# Tuning a nanobody against a plant molybdopterin synthase subunit

A proline set among lysine, arginine and glutamate residues is the landmark of one helical stretch of this target, the sulfur carrier subunit of molybdopterin synthase from flowering plants. The binder is a 124-residue nanobody.

Target sequence: MKAMKEQEDGFGSADRYGEDKVEQLVQIKTLFFARARDLTGTNDVLLEIPLGSTTKDCLDKIVGKFPRLEEILGCVVLALNEDYTTESTVVKDGDELAIIPPISGG

Starting nanobody: QVQLQESGGGLVQPGGSLRLSCAASGFTFSDYYMSWVRQAPGEGREWVSGITAGSYVIDYADSVKGRFTIARDNVKNTLYLLMDSLKSDDTAVYYCAKLAPYGTADDLGDFDSWGQGTQVTVSS

Modelled complex:
Amino acid sequence: MKAMKEQEDGFGSADRYGEDKVEQLVQIKTLFFARARDLTGTNDVLLEIPLGSTTKDCLDKIVGKFPRLEEILGCVVLALNEDYTTESTVVKDGDELAIIPPISGG
Amino acid sequence: QVQLQESGGGLVQPGGSLRLSCAASGFTFSDYYMSWVRQAPGEGREWVSGITAGSYVIDYADSVKGRFTIARDNVKNTLYLLMDSLKSDDTAVYYCAKLAPYGTADDLGDFDSWGQGTQVTVSS
């Protein structure tokens, strides 16, 4: 079900995993560079995640959607709204998360 | 040829447990995202759980979170689903499915190989 969910929830609907809570969702634009773009076949994707999610949670959901990204996750750098960040940063609605693999190809 | 063979299904009482296995051959199992998908009588397919090639990401449908555990053994080329606290709603045929290269895991149409399925029936 959740893996088949459409982007209709762009108006702030909640979709946090947990059945006894009102889930609130935020929408994040994920940007793919270099090898990450090759592995996903796209430059970006809109991601809906529960309010309070971290950059790590975003990465996990993105890799769940585009599993080949696992090949590079040990070496990527993350940027949130053009600032380098770590995996523990809480994201907000409208944030842009960039996935930046190392320069060397391959 | 890609082959996926599920086993371990059966009849179990509510609250019981089962362990499903999926033996994989004909491809490099350790390179692919794998999922369990189930289909209850008269219903469409429901994605249950998935696991990346290196087990970095493991996801579950909300309906099974906390009760089911997916795992893989890349040496034995086997995918597992441990099902605990089974409910009547879990009654279905359970399929092992392989994601196509560069497929998107949230699109069931991108799974290019499926097993024959194993029946799980939860009934008192």

All the structures here are models, and every effect on binding is predicted from them rather than measured. Residues are numbered sequentially along each chain, not by an antibody scheme. Each variant is compared with the parent sequence, meaning the best design so far. At the outset that is the starting nanobody, which has no reliable placement on the target.

## 1. Ala105 to Lys

Ala105 to Lys, in the binder's CDR3, is likely to be detrimental to binding relative to the parent sequence. A methyl group gives way to a long, positively charged side chain. Neither version settles into a credible pose, so contacts cannot explain the decline.

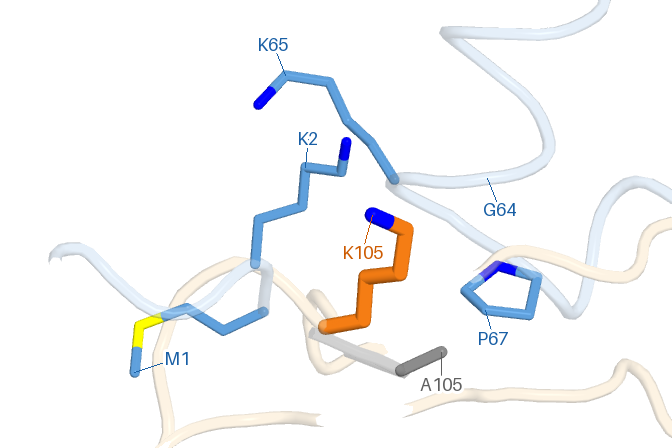
Ala105 to Lys, with the old side chain in gray, the new one in orange and target residues, including Gly64, Lys65 and Pro67, in blue. The close-ups each come from a single predicted structure, whose polar contacts are dashed; the text goes by what most predictions agree on, which may be fewer bonds.

## 2. Val57 to Lys

With Val57 to Lys in CDR2, predicted binding weakens. The mutation trades a compact hydrophobic group for a flexible, charged one. The binder's position stays uncertain, leaving no particular contact to blame, and Val57 is kept.

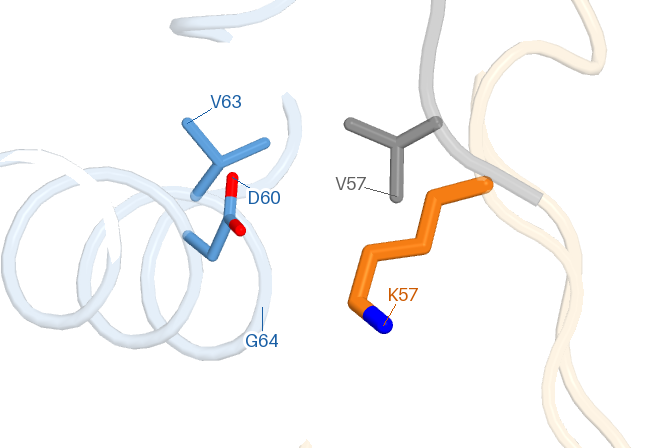
Val57 to Lys, shown with target Asp60, Val63 and Gly64.

## 3. Ser55 to Lys and Asp59 to Trp

The expected effect of combining Ser55 to Lys with Asp59 to Trp is to reduce binding. CDR2 becomes more positive and gains a bulky ring, yet still finds no dependable fit. The two mutations arrive together, so their effects cannot be separated.

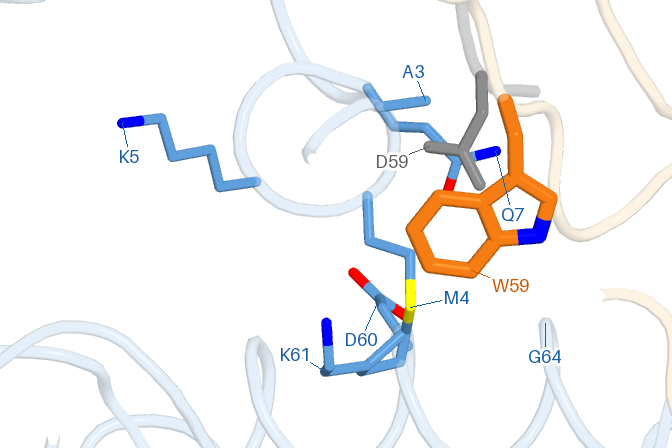
Asp59 to Trp, shown with target residues including Met4, Asp60, Lys61 and Gly64.

## 4. Thr52 to Lys

Introduced into this binder, Thr52 to Lys is a predicted setback for binding. It replaces a short hydroxyl-bearing side chain in CDR2 with a long cationic one. Without a trustworthy pose before or after, the cause remains open.

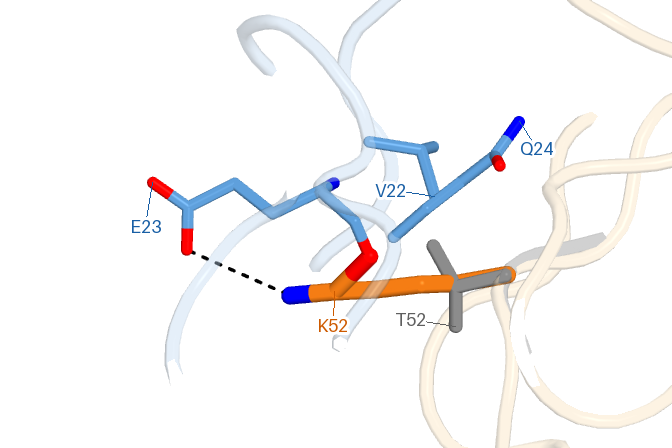
Thr52 to Lys, with the old binder laid onto the new pose beside target Val22, Glu23 and Gln24.

## 5. Ala105 to Tyr

Ala105 to Tyr is likely to harm binding compared with the parent sequence. An aromatic ring offers much more packing surface than alanine, but no well-defined complex emerges. The starting nanobody remains the parent sequence.

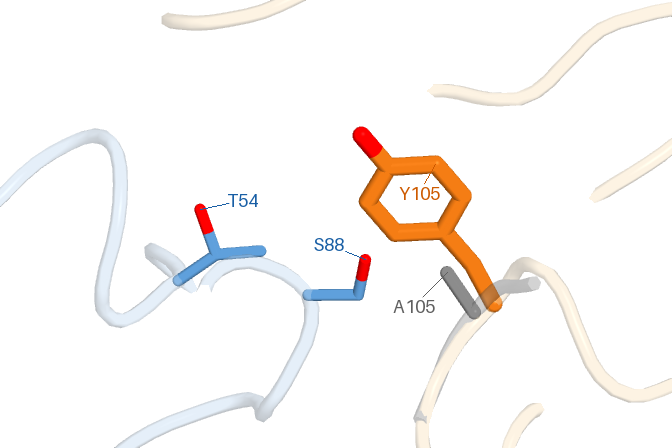
Ala105 to Tyr, with the old binder laid onto the new pose beside target Thr54 and Ser88.

## 6. Ala105 to Thr

With Ala105 to Thr, modelled binding improves, and the nanobody now takes up a defined position. Thr105 rests against target Gly64, Lys65 and Pro67. Its side chain hydrogen bonds to the backbone of Gly64, while its own backbone pairs with that of Lys65.

Glycine has no side chain to shield its backbone, so a short hydroxyl-bearing residue can come close. That fit plausibly anchors CDR3. Thr105 is carried forward.

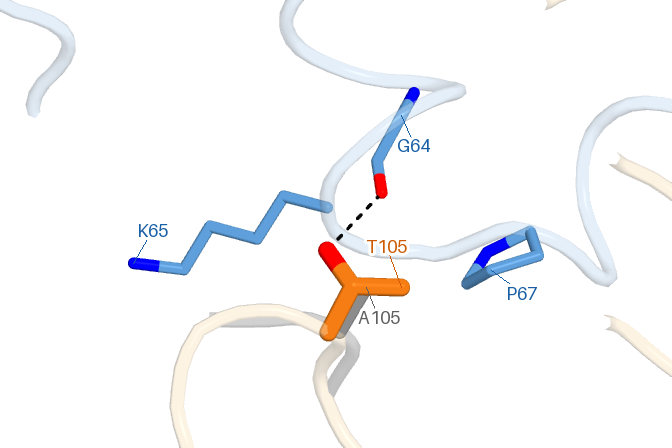
Ala105 to Thr, shown with target Gly64, Lys65 and Pro67.

## 7. Pro101 to Gln and Thr105 to Tyr

What Pro101 to Gln and Thr105 to Tyr together do to predicted binding is reduce it sharply. In the parent sequence, Pro101 only grazes target Arg68, whereas Thr105 is hydrogen bonded to the target backbone. The variant loses its defined pose. Removing the threonine is a reasonable suspect, but replacing proline may also loosen CDR3, and this pair cannot distinguish the two.

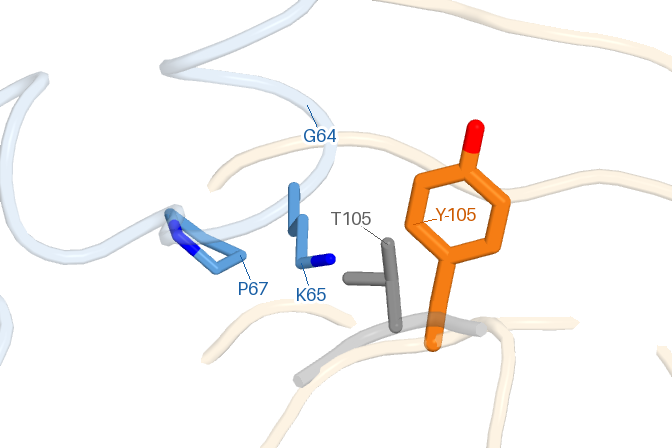
Thr105 to Tyr, with the variant laid onto the earlier design's pose beside target Gly64, Lys65 and Pro67.

## 8. Thr105 to Asn

Thr105 to Asn is a large setback for computed binding. The threonine's contacts with target Gly64, Lys65 and Pro67 give way to an uncertain placement. Asparagine can form hydrogen bonds too, but its polar atoms sit farther from the backbone and it lacks threonine's branched shape. Polarity alone appears insufficient here.

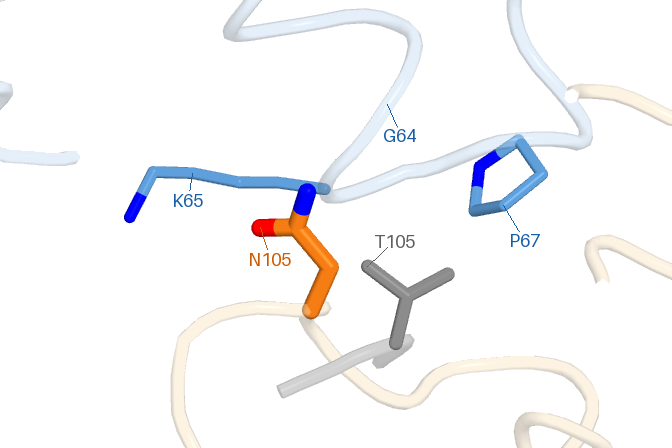
Thr105 to Asn, shown with target Gly64, Lys65 and Pro67.

## 9. Tyr56 to Arg

Tyr56 to Arg, in CDR2, is likely to benefit binding relative to the parent sequence. The tyrosine lies against target Glu70 and hydrogen bonds to it through the binder backbone. Arginine keeps both interactions, reaches target Leu73 and forms salt bridges with target Asp60 and Glu87. Those acidic partners presumably outweigh the repulsion from nearby target Lys56.

The pose also shifts. Binder Tyr102 now meets target Leu39, and binder Thr104 exchanges its packing against target Phe66 for a hydrogen bond to the Lys65 backbone. Arg56 joins Thr105 in the parent sequence.

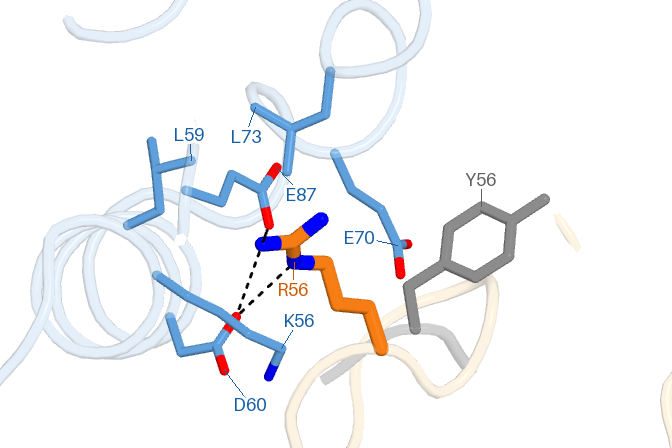
Tyr56 to Arg, shown with target Lys56, Leu59, Asp60, Glu70, Leu73 and Glu87.

## 10. Thr105 to Val

With Thr105 to Val, predicted binding weakens greatly. Valine has nearly the same shape as threonine, with a methyl in place of the hydroxyl. It still touches target Pro67, but loses the hydrogen bonds and packing with Gly64 and Lys65. Taken with the other substitutions at 105, this suggests that the position needs both a compact shape and a well-placed hydroxyl.

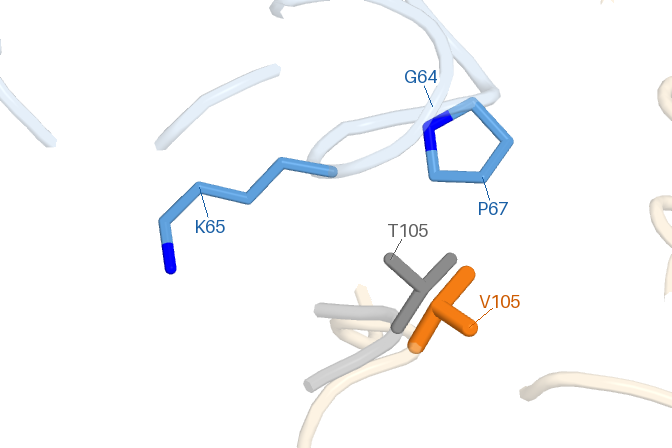
Thr105 to Val, shown with target Gly64, Lys65 and Pro67.

## 11. Ser55 to Lys and Asp110 to Asn

The computed effect of Ser55 to Lys together with Asp110 to Asn is to improve binding. In CDR2, Ser55 only brushes target Glu70, while Lys55 hydrogen bonds to it through its backbone. Position 110, in CDR3, makes no lasting target contact in either form. Binder Thr104 gives up its hydrogen bond and settles against target Lys65 and Phe66.

The lysine forms no salt bridge, so the gain may reflect loop seating or the more positive overall charge. Neither mutation can take sole credit, especially as Lys55 also appears in the unsuccessful pairing with Trp59. Both are carried forward.

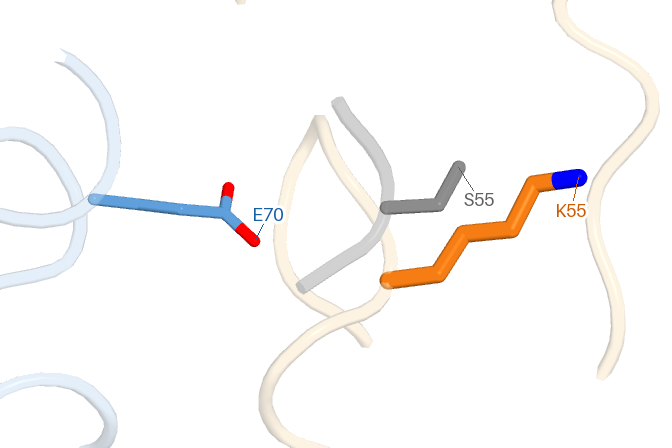
Ser55 to Lys, shown with target Glu70.

## 12. Ala53 to Thr

Introduced into CDR2, Ala53 to Thr is a major setback for predicted binding. The Ala53 backbone hydrogen bonds to target Glu70, and after the mutation the nanobody can no longer be placed reliably. A branched side chain may crowd or distort the turn that presents this backbone to the glutamate.

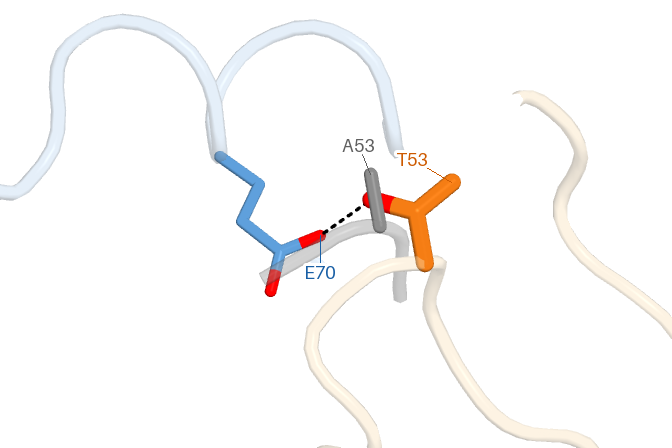
Ala53 to Thr, shown with target Glu70.

## 13. Pro101 to Glu and Asp106 to Gln

Pro101 to Glu with Asp106 to Gln, both in CDR3, is likely to be detrimental to binding. Glu101 turns a glancing contact with target Arg68 into a salt bridge and a backbone hydrogen bond. Gln106, however, merely leans on target Lys65, where the aspartate forms a salt bridge.

Elsewhere, binder Val57 loses contact with target Gly64, and binder Thr104 trades its packing against Lys65 and Phe66 for a hydrogen bond to the Lys65 backbone. The new ion pair apparently does not repay these losses, though neither mutation is tested alone. Both are dropped.

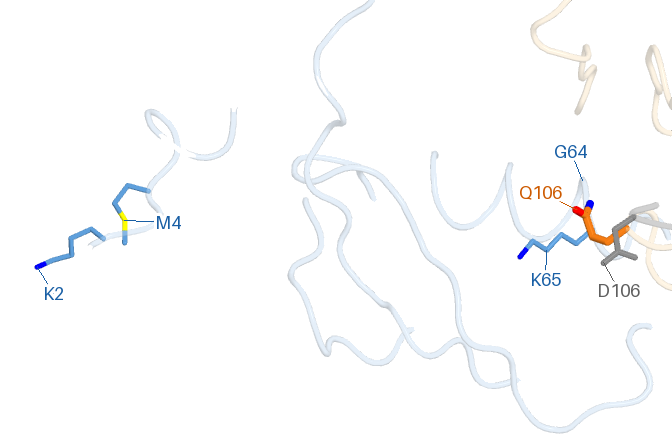
Asp106 to Gln, shown with target Lys2, Met4, Gly64 and Lys65.

## 14. Tyr102 to Arg

With Tyr102 to Arg in CDR3, modelled binding weakens. The tyrosine lies against target Leu39 and Arg68 and hydrogen bonds to the latter, whereas arginine holds no consistent contact. A neutral ring with a polar tip suits this mixed surface, and a positive side chain is probably repelled by Arg68.

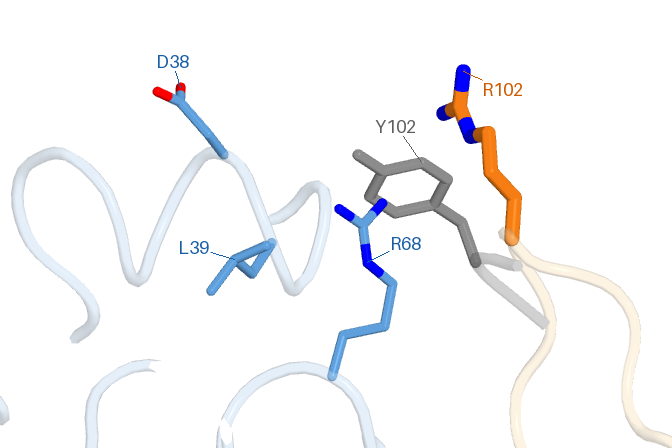
Tyr102 to Arg, shown with target Asp38, Leu39 and Arg68.

## 15. Gly103 to Ile

What Gly103 to Ile is expected to do to binding is reduce it severely. This CDR3 glycine makes only slight contact with target Lys65 and Pro67, yet replacing it leaves no convincing pose. There may be no room for a bulky side chain, or the loop may need backbone angles that isoleucine cannot easily adopt.

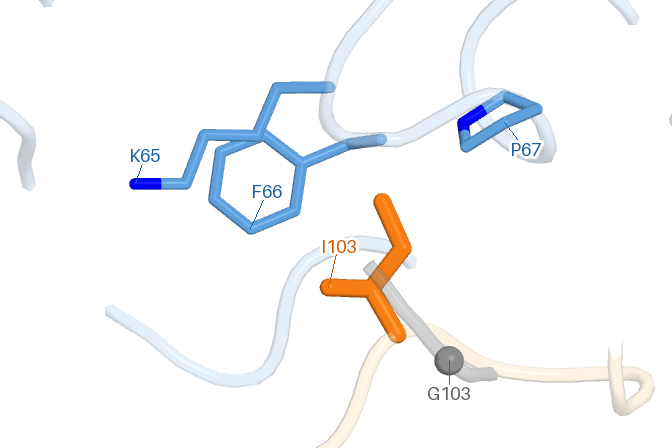
Gly103 to Ile, with the variant laid onto the earlier design's pose beside target Lys65, Phe66 and Pro67.

## 16. Thr104 to Val

Introduced into CDR3, Thr104 to Val is a roughly neutral change for predicted binding. Threonine touches target Lys65 and Phe66, and valine keeps only the Phe66 contact. As the pose shifts, binder Thr105 picks up packing against Lys65, which may compensate. The hydroxyl seems dispensable here, unlike the one at 105, but with no clear gain Thr104 stays.

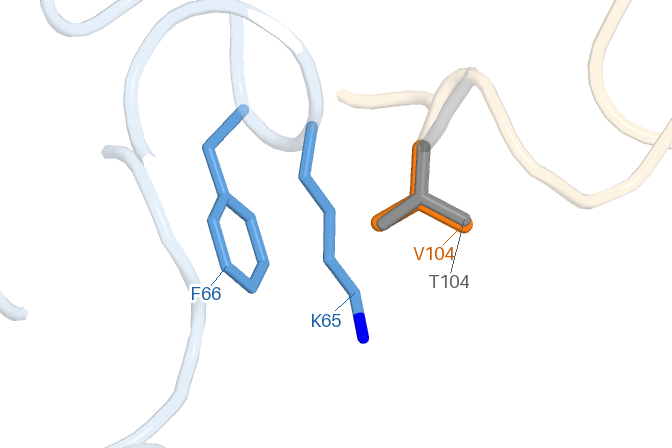
Thr104 to Val, shown with target Lys65 and Phe66.

## The resulting design and what the target wants

The best design is variant 11, which carries Ser55 to Lys, Tyr56 to Arg, Ala105 to Thr and Asp110 to Asn. It is predicted to bind far better than the starting nanobody, with a confidently modelled interface.

Final nanobody: QVQLQESGGGLVQPGGSLRLSCAASGFTFSDYYMSWVRQAPGEGREWVSGITAGKRVIDYADSVKGRFTIARDNVKNTLYLLMDSLKSDDTAVYYCAKLAPYGTTDDLGNFDSWGQGTQVTVSS

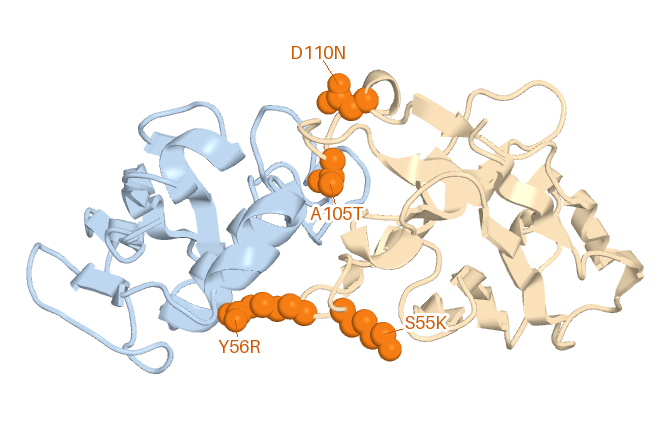
The whole final complex, with the target in pale blue, the binder in pale orange and the side chains that differ from the start as orange spheres.

The predictions favor a CDR3 that fits closely along the target from Gly64 to Arg68. The clearest requirement is threonine at binder position 105, whose hydroxyl reaches the Gly64 backbone. Around it, the preferred residues are an aromatic Tyr102 against target Leu39 and Arg68, a glycine at 103, a small branched residue at 104, and probably an acidic Asp106 opposite target Lys65. Binder Tyr33 and Leu99 add packing around target Pro67, though neither is tested by mutation.

In CDR2, the predictions favor a turn that cradles target Glu70 with the Thr52 side chain and the backbone of residues 53 to 56. Position 53 does better as a small alanine, Val57 supplies hydrophobic contact with target Val63, and Arg56 provides a long positive side chain for target Asp60 and Glu87.

They disfavor added bulk at 53 or 103, a larger or hydroxyl-free residue at 105, and a positive charge at 102 facing target Arg68. A new salt bridge is best judged alongside whatever the rest of the interface gives up to make it.